Changing a minibinder against LldG, side chain by side chain

The surface this binder covers on the Streptomyces L-lactate dehydrogenase complex protein LldG is mostly loop, with a short stretch of strand and a little helix. It mixes aromatic and aliphatic side chains with charged ones. The starting design was a helical minibinder of 75 residues. All structures and effects on binding here were computed, so treat them as plausible guesses rather than measurements.

Target sequence: MPESCQDDVVNASEQVGELLGSLLGPREVYVRSGVGSVADLPSEIHALARTAQEEWAAHADERIPEPSPTEVADALQVVDVGSSASLLASLATESLVWSGVMLQDQIHARQVAEQIVSRLGNEATWMTNLKLAPGPLKEVASSPVTRHTFDGVIAGANGDVFAVLLQVGDD

Starting binder: SEEEKEKKEKEELLRQFKFYHKAFKSLVDPEIAKKYIDKAKEDRGGKKLWSLPIDELKDVVKKYEEFVEKAEKLQ

Co-folded model of the target and the binder:
């Protein structure tokens, strides 16, 4: 393989990582990126779930094992590409626990989300554990990817680079 | 398996909890909702919902269903 192709993948991964990193700050938001494919997403989400649960644990809390990569894979559904930037921005900014509460700036998050989606390209696969239903309440179960009371994940990969954003919350 | 059945039952109970939690918050002022939610958490010792035995989790879900019913009657 030409070395320039490998350098292009590493550079793309680093650019996605920098974009995701700009969404860090809220205690609820966790990100992960790297070189990888769709097949890696359940394991990468599993690792991120472990990070979030460890950050939220107190010394006296019993350790609660995060869902396995298999359980994560079973929780995920493919997201329409046209919805991926909106969902990514929403998960970075809108509290899953308290409706109407913004965790961080929506304009920035939307711009970053659009750049990430553009960077991965139209052939990327996007997945989430959330399913939005019509009506005043969410009725279709989203299977958990953490042991938090509330969680939502969006993850994308294009065969070379992956991106994951996770929001967690407790009641 | 028995473990798998318990996981699925907890997941369903947590889905129901989230439904009533959201519904209750939409029916009362945020300050009132937080007071009831904080009291309910205190009553279960601040434990994470996943850590509760199934029967206790069922009781929490029922309590939130009652929160919603009471709030609806006050409308």

Every change was made to the binder, and each candidate was compared with the best design so far, the current lead.

1. L49N replaced a loop leucine that only grazed the target's T149 and D171. The prediction was a loss in affinity relative to the starting design. The asparagine hydrogen-bonded to T149, but that apparently did not make up for removing a hydrophobic side chain.

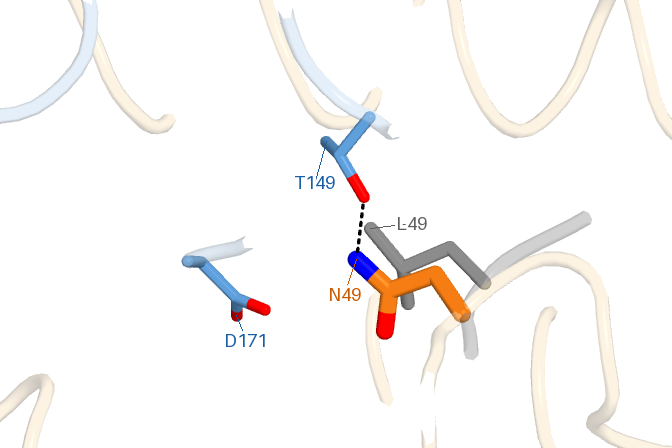
L49N beside target T149 and D171, with the old side chain in gray, the new one in orange and target residues in blue. Throughout, dashed lines are the polar contacts of just the one model drawn; a bond that most other predictions lack is treated as absent in the text.

2. S51Y enlarged a loop serine that brushed the target's I64. It was expected to lower affinity. The tyrosine lay against target E62 and I64, and binder L49 met target D171, but binder K48 lost its contact with I64. The ring may have displaced a more useful interaction.

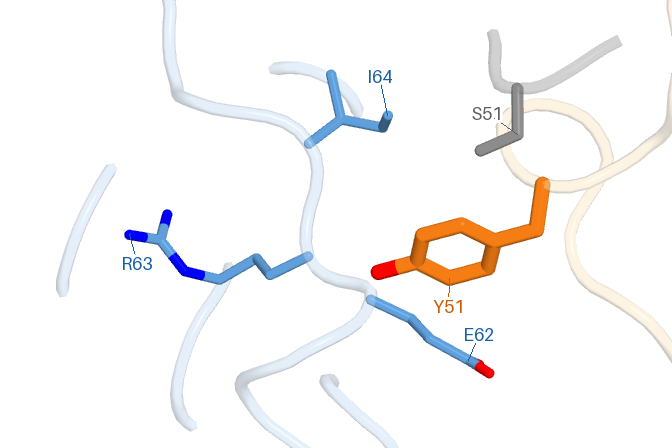
S51Y with target E62, R63 and I64.

3. L49R put a charge in place of the leucine lightly touching target T149 and D171. The predicted effect on affinity was severely detrimental. No reliable bound arrangement emerged, though together with L49N this suggests that the position prefers a nonpolar residue.

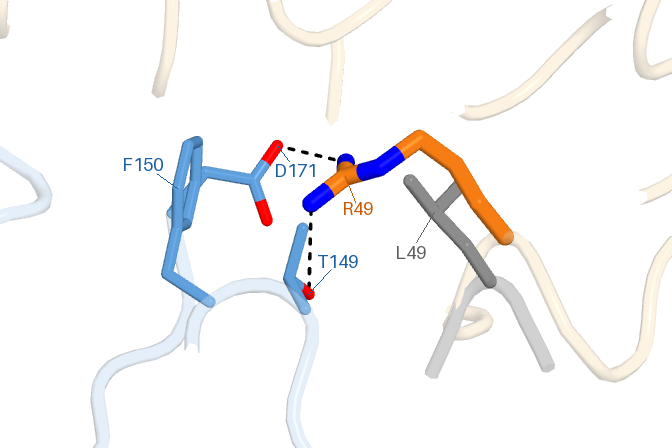
L49R near target T149, F150 and D171.

4. H21R+A23K+K39P changed a histidine resting on the target's F150 and two residues without consistent target contacts. This variant was modelled as much the weaker binder, and its placement was uncertain. Proline in the second helix is a reasonable suspect, but the changes were not separated.

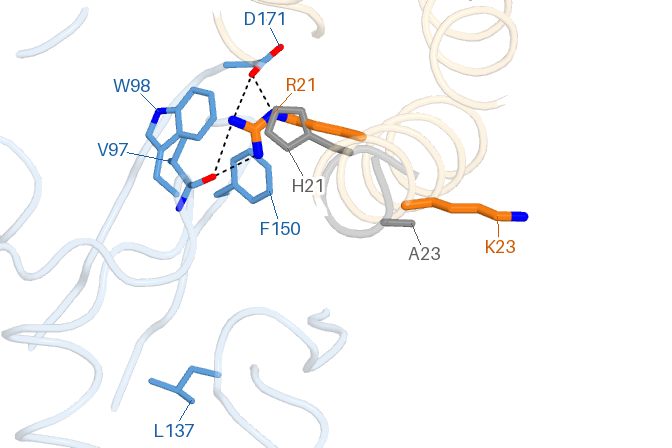
H21R and A23K with target V97, W98, L137, F150 and D171.

5. H21F changed only that first-helix histidine against target F150. The binder showed a predicted gain in affinity and became the current lead. The phenylalanine kept F150 and also reached target V97 and D171, while binder L49 settled against D171. A nonpolar ring probably suits the valine and phenylalanine there better than a polar imidazole does.

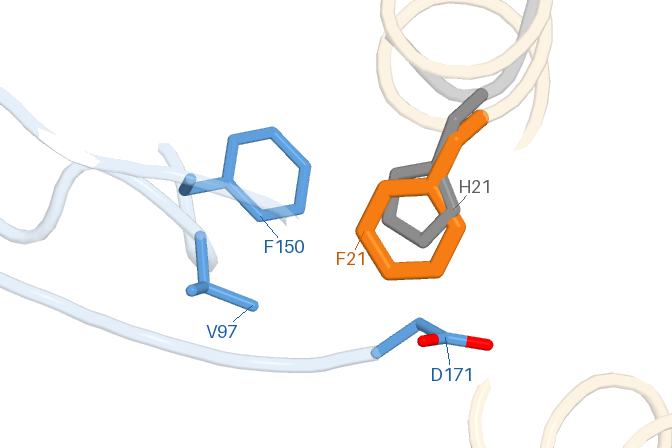
H21F with target V97, F150 and D171.

6. K7H+F17R+K41N altered both interface helices. Binder K7 had formed a salt bridge with target E71 while near the like-charged R147, binder F17 had rested on target T149 and D171, and binder K41 had skimmed D171. The set was expected to lower affinity sharply. There was no trustworthy complex to inspect, but losing the salt bridge, the aromatic packing or both could be responsible.

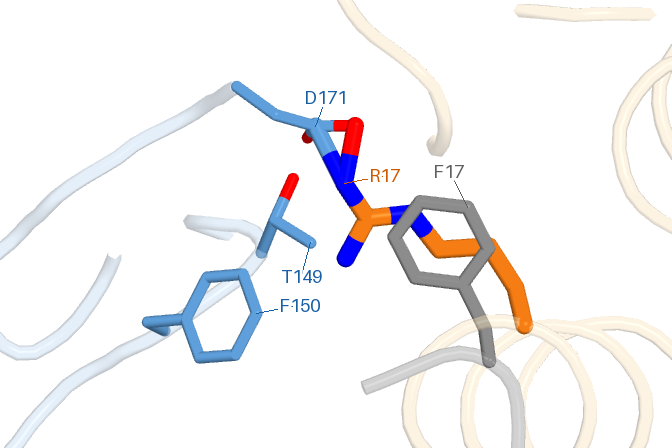
F17R beside target T149, F150 and D171.

7. W50Y exchanged the loop tryptophan lying against target I64 and R147. No appreciable effect on affinity was expected, and the current lead stayed. Tyrosine touched the same residues, so the larger indole seemed unnecessary.

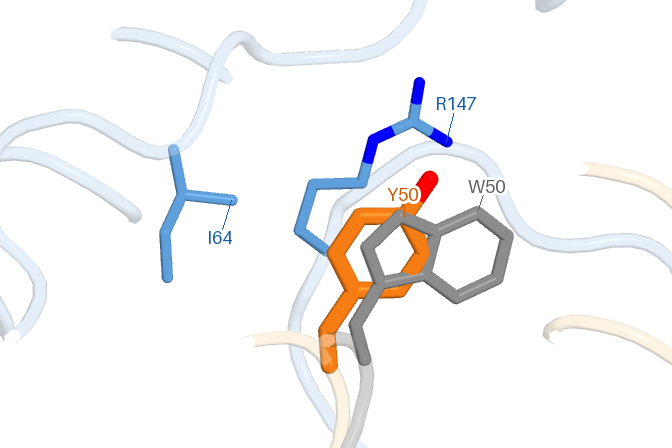
W50Y with target I64 and R147.

8. F21P replaced the ring contacting target V97, F150 and D171. The variant was predicted to be a far weaker binder, and it could not be placed with confidence. Proline removes both the aromatic surface and a backbone hydrogen bond donor, so packing and helix probably both suffered.

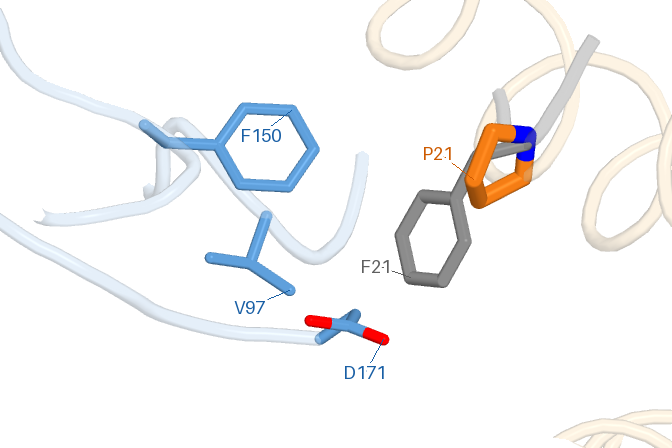
F21P laid onto the earlier design's pose, with target V97, F150 and D171.

9. P30V changed a second-helix proline that had no lasting contact with the target. Computed affinity was on a par with the current lead, and the change was not kept. Valine reached the target's W98, a reminder that an added contact need not improve a design.

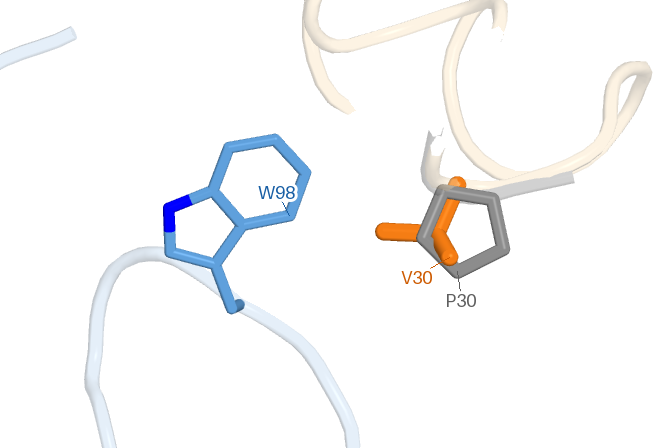
P30V beside target W98.

10. K41E+W50M+S51A replaced the tryptophan on target I64 and R147, plus a lysine and a serine that grazed target D171 and I64 respectively. The combination was expected to lower affinity greatly. It gave no dependable bound structure. Repulsion between the new glutamate and D171 is plausible, although the loop changes may have contributed.

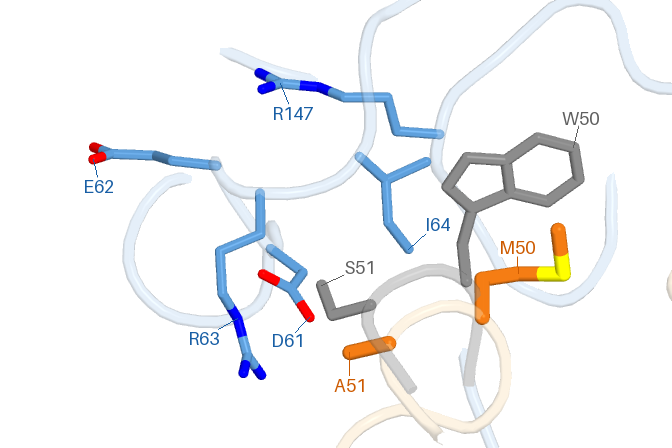
W50M and S51A with target D61, E62, R63, I64 and R147.

11. F19Y added a hydroxyl to a first-helix ring that did not consistently touch the target. Essentially no effect on affinity was predicted, so F19 stayed. The tyrosine found no stable partner either. Binder K41 gained a hydrogen bond to the backbone of target D171 while binder L49 lost its packing there, perhaps an even trade.

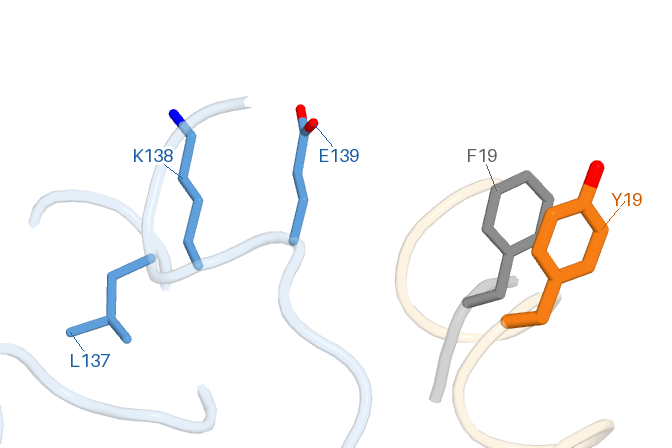
F19Y near target L137, K138 and E139.

12. K25Q+W50Y changed a first-helix lysine, which hydrogen-bonded to the target's V97 backbone and leaned on W98, along with the tryptophan on target I64 and R147. The variant was modelled as the stronger binder and became the current lead. Glutamine kept W98 and bonded to the backbones of both V97 and S99, while tyrosine preserved the loop contacts. Binder F21 also gained target W98, and binder K22 bonded to the V97 backbone. Since W50Y alone had been neutral, K25Q likely supplied the gain, its amide being able to both donate and accept hydrogen bonds along an exposed loop.

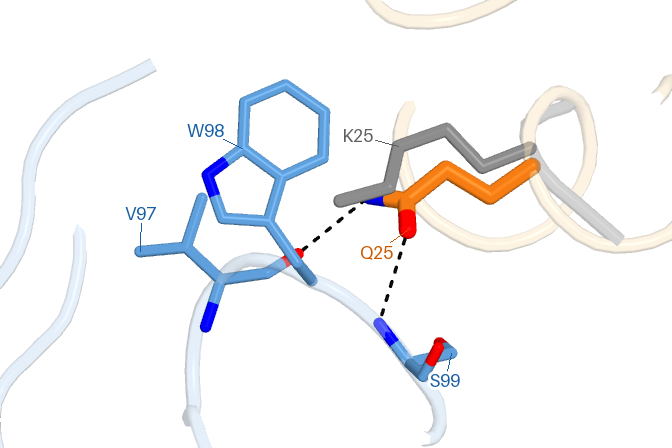
K25Q with target V97, W98 and S99.

13. F21Y+Q25H+Y50V changed the ring on target V97, W98, F150 and D171, the glutamine bonded to target V97 and S99, and the tyrosine on target I64 and R147. The binder showed a predicted loss in affinity. Its Y21 bonded to the V97 backbone but left W98, H25 kept the S99 backbone bond but not the one to V97, and V50 hardly reached its partners. Binder K22 also lost its bonds to the target's L96 and V97 backbone. Thinner packing and a disrupted hydrogen bond network could each explain the result.

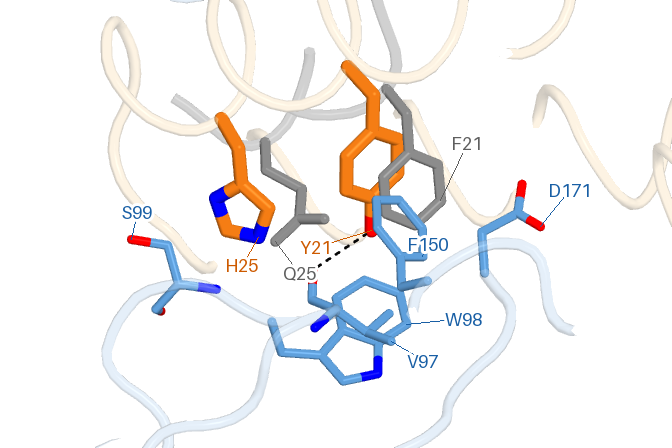
F21Y and Q25H with target V97, W98, S99, F150 and D171.

14. I37L+Y50L replaced a second-helix isoleucine on target W98 and the tyrosine on target I64 and R147. The pair was expected to leave affinity intact and was not carried forward. Both leucines kept those contacts, suggesting that position 50 needs reach more than an aromatic ring.

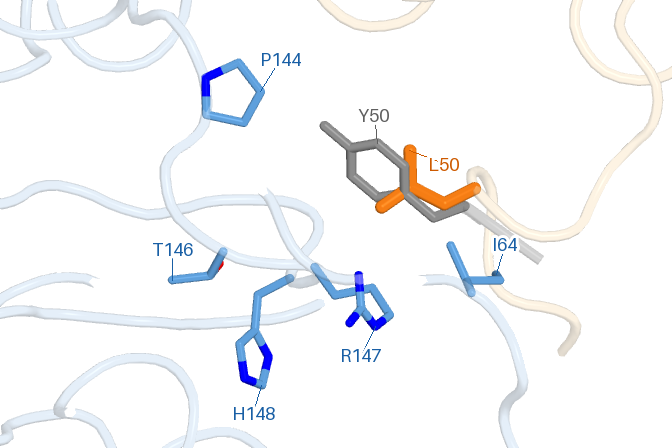
Y50L with target I64, P144, T146, R147 and H148.

15. F19R+F21T+I37P replaced three hydrophobic residues. In the current lead, F19 lay against target L137 and V140, F21 against target V97, W98, F150 and D171, and I37 against W98. The computed effect on affinity was strongly detrimental. Binder R19 and P37 held no persistent contacts and T21 merely brushed F150, though binder K48 gained a bond to the target's W56 backbone. Lost hydrophobic packing was the likely cause, possibly compounded by proline in a helix.

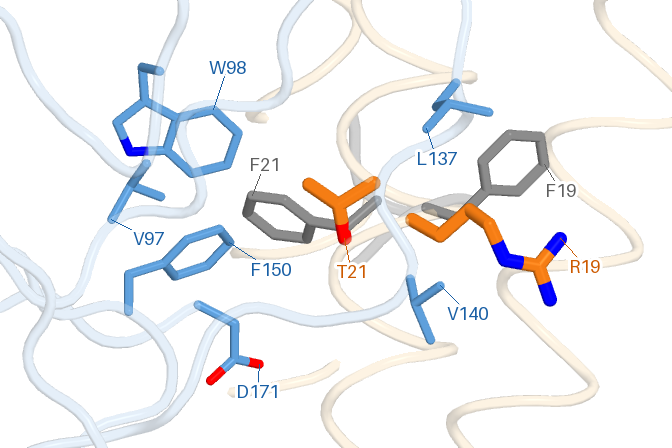
F21T and F19R with target V97, W98, L137, V140, F150 and D171.

16. L14I+A23K+Y36K changed a first-helix alanine that grazed target L137, plus a residue in each of the first two helices with no regular target contact. The variant was predicted to be the stronger binder and became the current lead. Binder I14 lightly touched target T149 and binder L49 now rested against it, while neither new lysine engaged the target. These small shifts do not really explain the gain, and no single change can be credited.

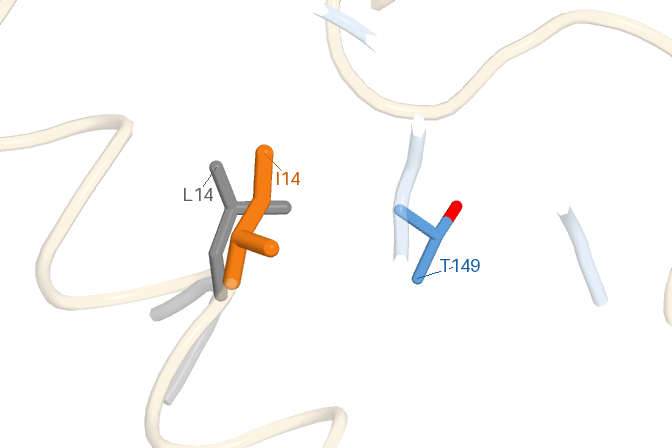
L14I beside target T149.

The best design overall was candidate 16, carrying L14I+H21F+A23K+K25Q+Y36K+W50Y. It was predicted to bind far better than the start, with a confidently modelled interface.

Final binder: SEEEKEKKEKEELIRQFKFYFKKFQSLVDPEIAKKKIDKAKEDRGGKKLYSLPIDELKDVVKKYEEFVEKAEKLQ

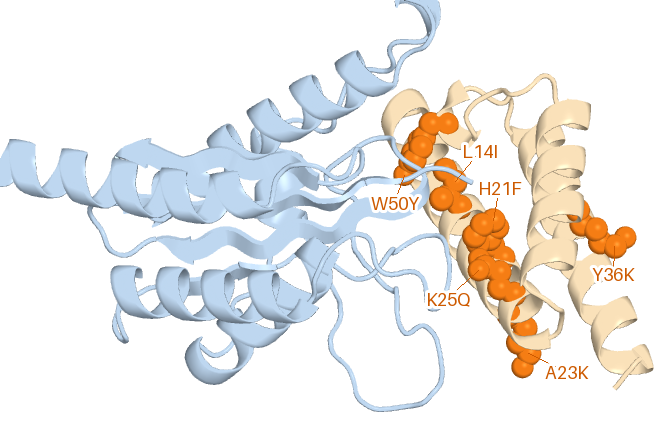
The whole final complex, with the target in pale blue, the binder in pale orange and side chains that differ from the start as orange spheres.

Against this target, the predictions favor phenylalanine at binder position 21, covering the target's V97, W98 and F150. Beside it they favor glutamine at 25, which joins binder K22 in hydrogen bonding to the target's backbone between L96 and S99. An aliphatic residue at 37 suits target W98, and leucine at 49 suits T149. Position 50 appears to need enough hydrophobic length to reach target R147, which tryptophan, tyrosine and leucine all provided.

The favored design also kept binder F17 on target T149 and D171, and basic residues facing the target's acids: binder K7 at E71, K41 and R44 at D171, and K48 at D170. None of these was changed alone, so their individual worth is less certain. The predictions argue against asparagine or arginine at 49, tyrosine at 51 and proline at 21. On the weaker evidence of combined changes, they also disfavor other new prolines within the helices, a short side chain at 50, and an acid at 41 facing the target's D171.